The target is a hydrolase with the sequence: MIIAVDFDGTISRGEYPAIAGEQPYAGEVLRRLHEQGHYIIIWTCRTGERLLEAVNWLLERRIPFDRVNEHNPENIAQYGPGGRKVYAHCYIDDKNIGGFPGWIACQKEIERMETEYKTSRRHAL

The starting nanobody, numbered sequentially along its chain, is: QVQLVESGGGLVQPGGSLRLSCAASGFYFRYYYMNWVRQPPGKGLEWVSDISDDGSEKTYADSVEGRFTIIRDNDKKMVYLQMTSLKTEDTAVYYCARGIRLELLGKTLLNLAYEGQGTQVTVSS

A model of the two together, with the target as the first chain:
Amino acid sequence: MIIAVDFDGTISRGEYPAIAGEQPYAGEVLRRLHEQGHYIIIWTCRTGERLLEAVNWLLERRIPFDRVNEHNPENIAQYGPGGRKVYAHCYIDDKNIGGFPGWIACQKEIERMETEYKTSRRHAL
Amino acid sequence: QVQLVESGGGLVQPGGSLRLSCAASGFYFRYYYMNWVRQPPGKGLEWVSDISDDGSEKTYADSVEGRFTIIRDNDKKMVYLQMTSLKTEDTAVYYCARGIRLELLGKTLLNLAYEGQGTQVTVSS
């Protein structure tokens, strides 16, 4: 599946623009999801130097991602040029209504969703 | 489980040619930029080339441009590296990798995942 993930407050801790550490299990879960073949898009409000700092921080920790603030190219081919909202099958953000459930809960839900997704959509995407 | 299997290496004289292959499985191959990297004897990893998800954009390191061609087959889930005019400096273990090359503020950043054992290329007179 395609997974869009916010950076500040979701992967990282600290008050913007500071990066004071990693949210519990963020890197471990993202590495596992990526090894399972999920496509990871970092979807962040950071730009310029602040974006470069976040990307370097992710690289230093070997936290995987496949795109930053861009659509998956296969979606562009299938549905045309997208708007500003990045298309994904699910979105992980600390600002979701109901709050951030934590990375372990996200992993469990994504694994459940993938079972349903593979049954209905795997050969189309 | 993501898998990448490199093959096609061998012993060749300077000026010779080889074609490397990479077989991919366990992920939706059409989503991903694909890369070749190499590790010369006693040195670190050196990025060689990448190819966009649909194959429309190809980029090469200066040291191989004009001599190497990256190719992909999305239906067969294969990546190839056609190497010509080989030099002794091209001696290395060659790996294919998922991931992207980012350019931010004039800096090139690489986020690559390595899953295979590589294939040895030896260029010797």

All structures and binding effects here are computed estimates, presumably reasonable but not measured.

The first candidate is K58→T + I100→P. In the starting binder, K58 makes no lasting contact with the target, while I100 rests against target F65 and D66. When the pair is modeled, the complex is severely destabilized. No reliable binding pose emerges, so the contacts cannot show which substitution is responsible. The starting design remains the incumbent, the design on which the next candidate is built.

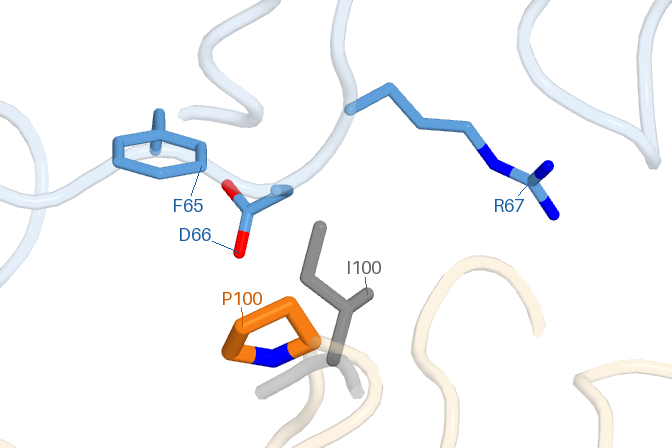
I100→P is overlaid on the earlier pose, with the old side chain in gray, the new one in orange and target F65, D66 and R67 in blue. In every panel, a dashed line is a polar contact in that particular model; the text goes by what most predictions agree on, which may be fewer bonds.

In Y32→L + L105→V, binder Y32 initially hydrogen-bonds to the backbone of target G37 and H38 and touches Y39 and D66, while binder L105 lies against target G48, E49 and L52. Computed against the incumbent, the outcome is strongly negative for binding. The candidate has no dependable pose. The shorter valine may fall short of the target, or leucine may fit poorly at position 32, but the effects are not separated.

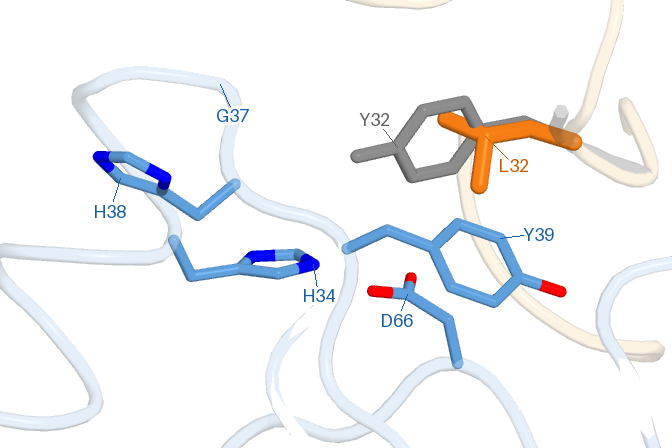
Y32→L is overlaid on the earlier pose beside target H34, G37, H38, Y39 and D66.

A113→S alters a binder alanine that only grazes target H34. Predicted affinity is improved. The serine hydroxyl forms a hydrogen bond to H34, which probably explains the gain, since it offers the histidine a polar partner with little added bulk. This candidate becomes the incumbent.

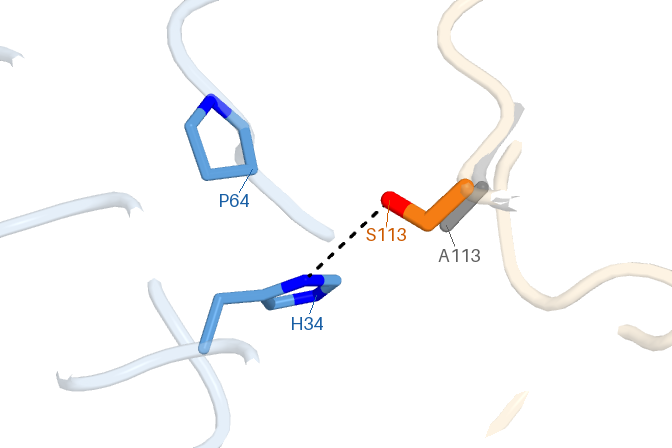
A113→S is shown with target H34 and P64.

G26→T + R98→Y replaces binder G26, which brushes target Q36 and G37, and binder R98, which lies against target H34 and hydrogen-bonds to both its side chain and its backbone. In this binder, the pair is predicted to reduce binding sharply. The candidate cannot be placed on the target with confidence. A rigid tyrosine may be unable to reproduce the arginine's hydrogen bonds, although the threonine could also contribute.

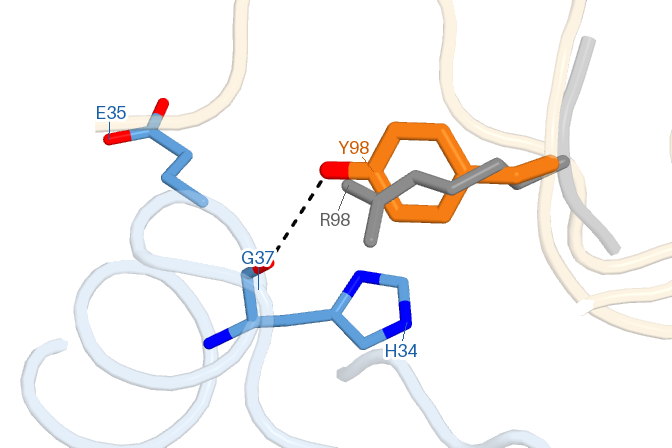
R98→Y is shown with target H34, E35 and G37.

R98→Y + L104→M combines the same change beside target H34 with one at binder L104, which sits against target helix residues L51, L52 and V55. For this variant, the computed affinity declines steeply. Again no credible pose is found. The shared R98→Y is the likeliest cause of both losses, though it is not tested alone.

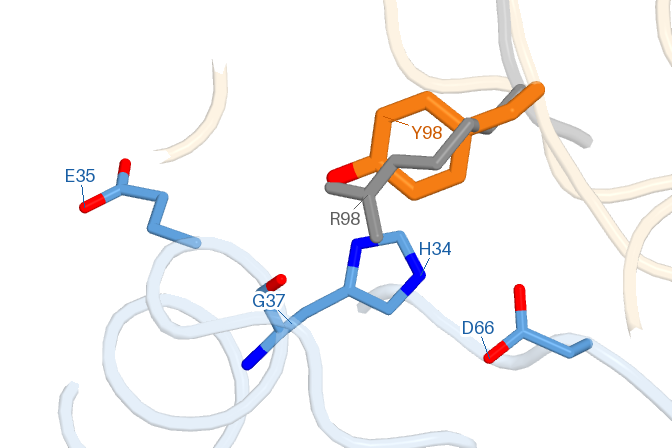
R98→Y is overlaid on the earlier pose near target H34, E35, G37 and D66.

Next is N111→E + S113→G. Binder N111 contacts target L59 and F65 and hydrogen-bonds to the backbone of I63, while binder S113 bonds to target H34. Modeling the pair gives a greatly destabilized complex. No trustworthy pose remains. Glycine lacks the serine hydroxyl, and glutamate brings a charge near hydrophobic residues while giving up the amide hydrogen-bond donor, so either could be responsible.

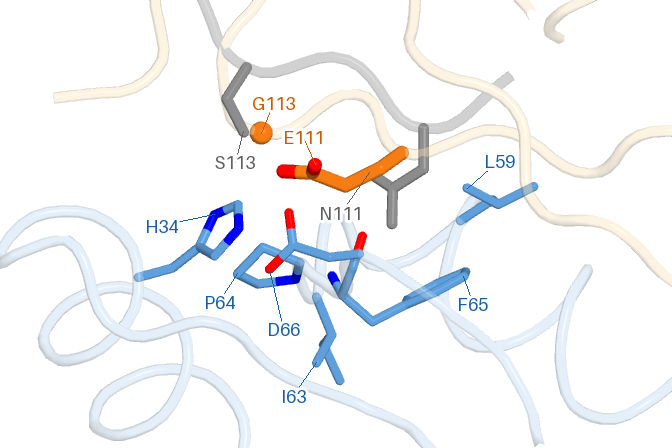
N111→E + S113→G is shown with target H34, L59, I63, P64, F65 and D66.

In R30→S + Y32→S, binder R30 begins in marginal contact with target E74. Binder Y32 hydrogen-bonds to the backbone of target G37, H38 and Y39 and leans on Y39 and D66. Relative to the incumbent, the computed outcome is positive for binding. S30 has no persistent contact and S32 only skims target Y39 and D66, but binder Y28 now settles against target M1 and Y39, and binder Y31 gains a backbone hydrogen bond to Y39. The smaller side chains may let neighboring loop residues seat more closely. Both substitutions are carried forward.

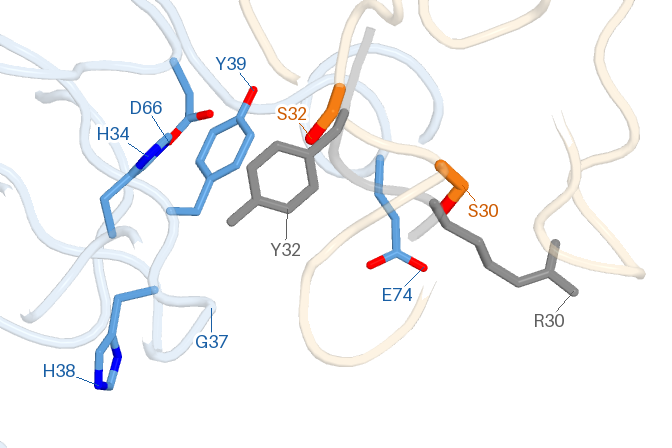
R30→S + Y32→S is shown with target H34, G37, H38, Y39, D66 and E74.

F27→N + L109→F changes binder F27, which rests on target G37, and binder L109, which meets target L52, V55 and L59. Expected affinity is badly compromised. The prediction yields no well-defined pose. Asparagine may remove useful aromatic packing, or phenylalanine may crowd the target helix, and this candidate cannot distinguish the two.

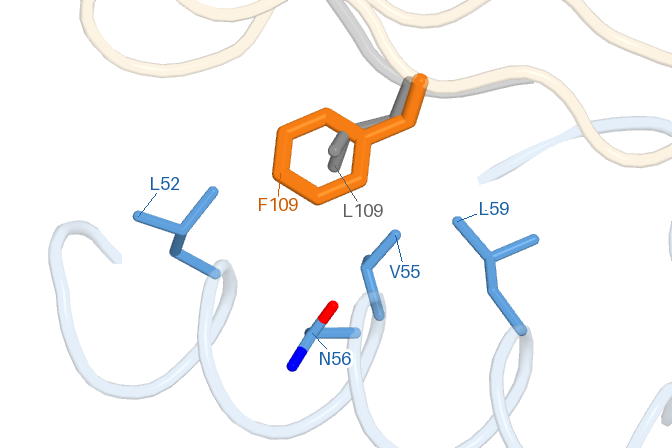
L109→F is shown with target L52, V55, N56 and L59.

Y28→R replaces the binder tyrosine lying against target M1, I2 and Y39. In this binder, the substitution reduces predicted binding. The arginine trades that packing for a salt bridge with target E74, and binder Y31 loses both its backbone hydrogen bond to target Y39 and its contact with P73. The charge pair apparently does not make up for an aromatic ring on this largely nonpolar patch, and Y28 is retained.

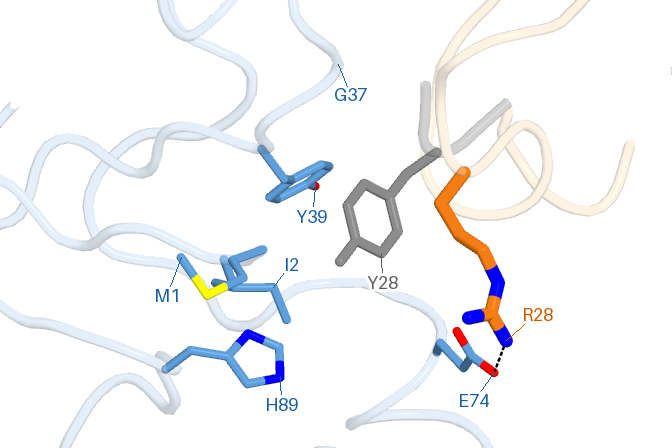
Y28→R is shown with target M1, I2, G37, Y39, E74 and H89.

K58→T + L104→I involves binder K58, which has no stable target partner, and binder L104, which contacts target L51, L52 and V55. For this variant, modeled affinity holds roughly steady. Isoleucine keeps the same partners, although binder L105 loses contact with target L52. The helix seems to accept either aliphatic isomer at position 104. The incumbent is unchanged.

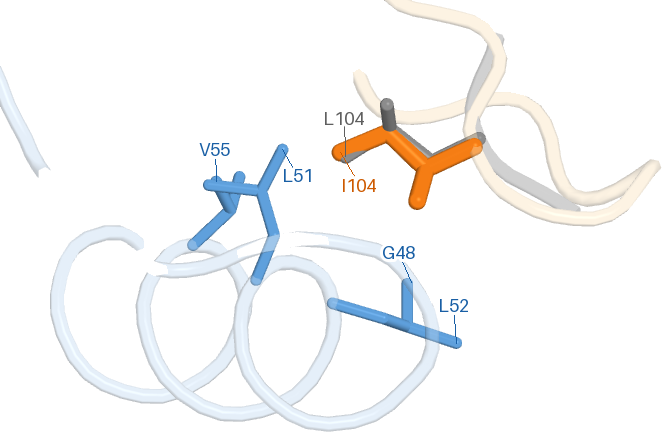
L104→I, from the pair with K58→T, is shown with target G48, L51, L52 and V55.

L104→I is then made alone, at the same binder leucine facing target L51, L52 and V55. When it is modeled, the complex is essentially unaffected in stability. Those contacts persist and binder L105 again parts from target L52, which suggests that K58→T matters little in the preceding candidate. The incumbent keeps L104.

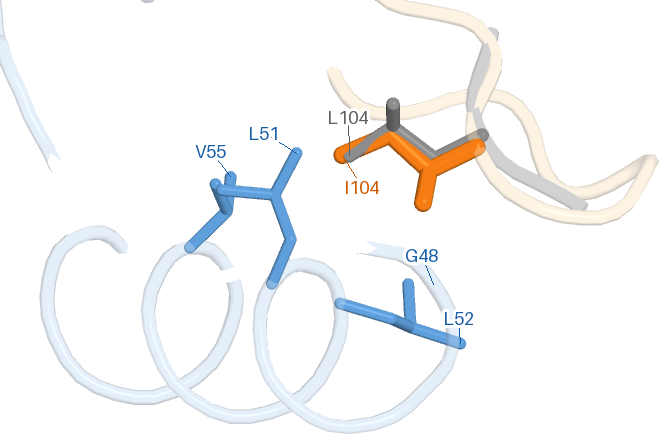
L104→I alone is shown with target G48, L51, L52 and V55.

I100→P, now on its own, replaces the binder isoleucine next to target F65 and D66. Computed against the incumbent, the outcome is negative for binding. Proline touches the same residues, so the contacts do not explain the decline, though its constraint on the loop backbone may play a part. The candidate is set aside.

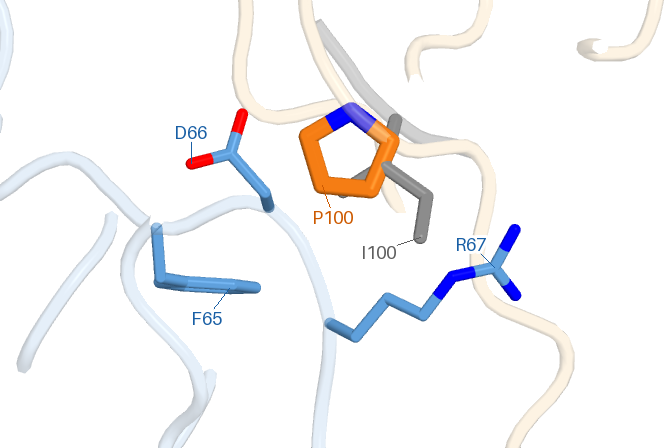
I100→P is shown with target F65, D66 and R67.

S52→N + L104→I joins a change at binder S52, which lacks a consistent target contact, to the change at binder L104 opposite target L51, L52 and V55. Predicted affinity is largely unaltered. Binder N52 likewise finds no partner, I104 preserves the helix contacts, and binder I100 picks up target R67 without evident benefit. Neither substitution is kept.

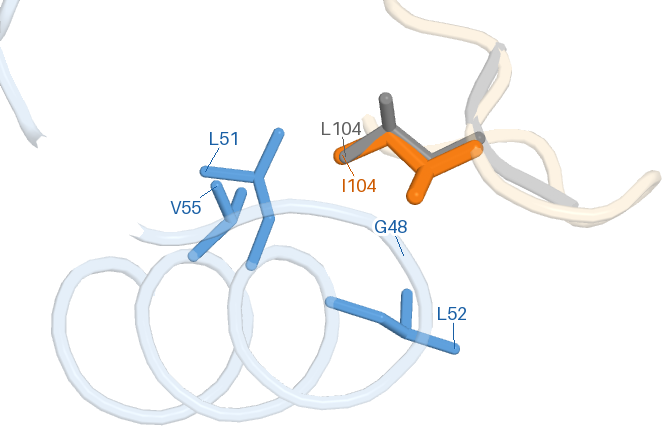
L104→I, from the pair with S52→N, is shown with target G48, L51, L52 and V55.

K107→M replaces a binder lysine that lies against target L52. In this binder, the substitution does not appreciably alter predicted binding. Methionine makes the same contact, suggesting that the nonpolar stretch of the side chain matters more here than its charge. The incumbent stands.

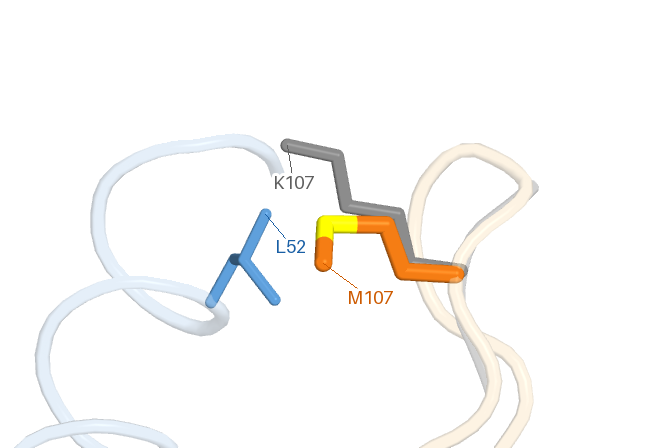
K107→M is shown with target L52.

I100→P + L110→Y changes binder I100, which contacts target F65 and D66, and binder L110, which just reaches target L59. For this variant, the computed affinity improves. P100 retains the isoleucine's partners and Y110 still only grazes L59, while binder L109 loses contact with target L52 and V55. Because proline alone is unfavorable in the same incumbent, the tyrosine accounts for the reversal, although its effect without proline is unknown. The contacts do not explain the gain, and a shift in the loop's preferred shape is only a possibility. Both substitutions are kept.

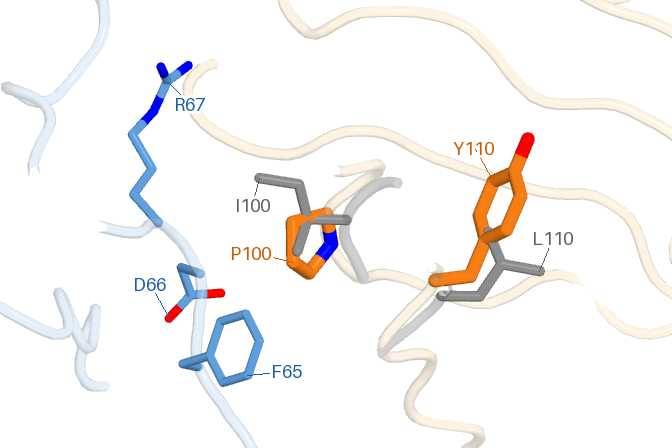
I100→P + L110→Y is shown with target F65, D66 and R67.

The best design overall carries R30→S + Y32→S + I100→P + L110→Y + A113→S. It is predicted to bind far better than the starting nanobody, with a confidently modeled interface. Its sequence is: QVQLVESGGGLVQPGGSLRLSCAASGFYFSYSYMNWVRQPPGKGLEWVSDISDDGSEKTYADSVEGRFTIIRDNDKKMVYLQMTSLKTEDTAVYYCARGPRLELLGKTLYNLSYEGQGTQVTVSS

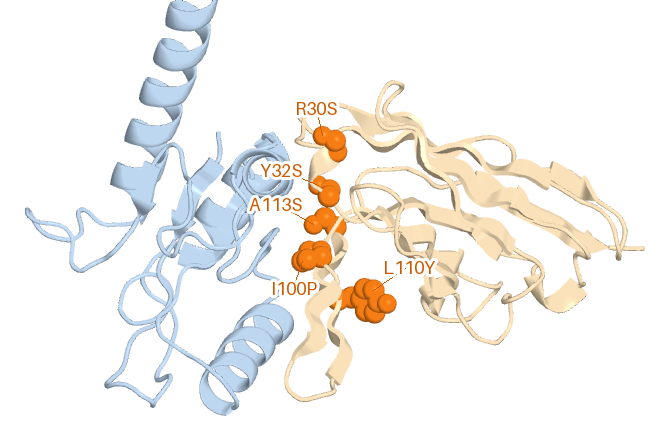
The final complex is shown with the target in pale blue, the binder in pale orange and the side chains that differ from the start as orange spheres.

The predictions favor a binder that covers the target's hydrophobic surface with aliphatic side chains. Binder L102, L104, L105 and L109 together span target L51, L52, V55, L59, F65 and V68. Isoleucine is tolerated at binder position 104, as is methionine at 107, but neither offers an advantage. Polar contacts complement this packing: binder R98 and the small hydroxyl residue at 113 are favored beside target H34, the amide-bearing N111 bonds to the backbone of target I63, and the backbone of binder V2 pairs with that of target E35.

Aromatic residues are favored at binder positions 28 and 31, where Y28 covers target M1, I2 and Y39, and Y31 engages target Y39 and N72 through E74. Small serines at binder positions 30 and 32, tested only together, appear to support this arrangement. Binder D53 adds a salt bridge with target R67.

The predictions disfavor arginine at binder position 28, and proline at 100 unless tyrosine accompanies it at 110. They also argue against R98→Y, which appears in two heavily penalized pairs. Y32→L + L105→V, N111→E + S113→G and F27→N + L109→F are strongly disfavored as combinations, with the share of each substitution unresolved.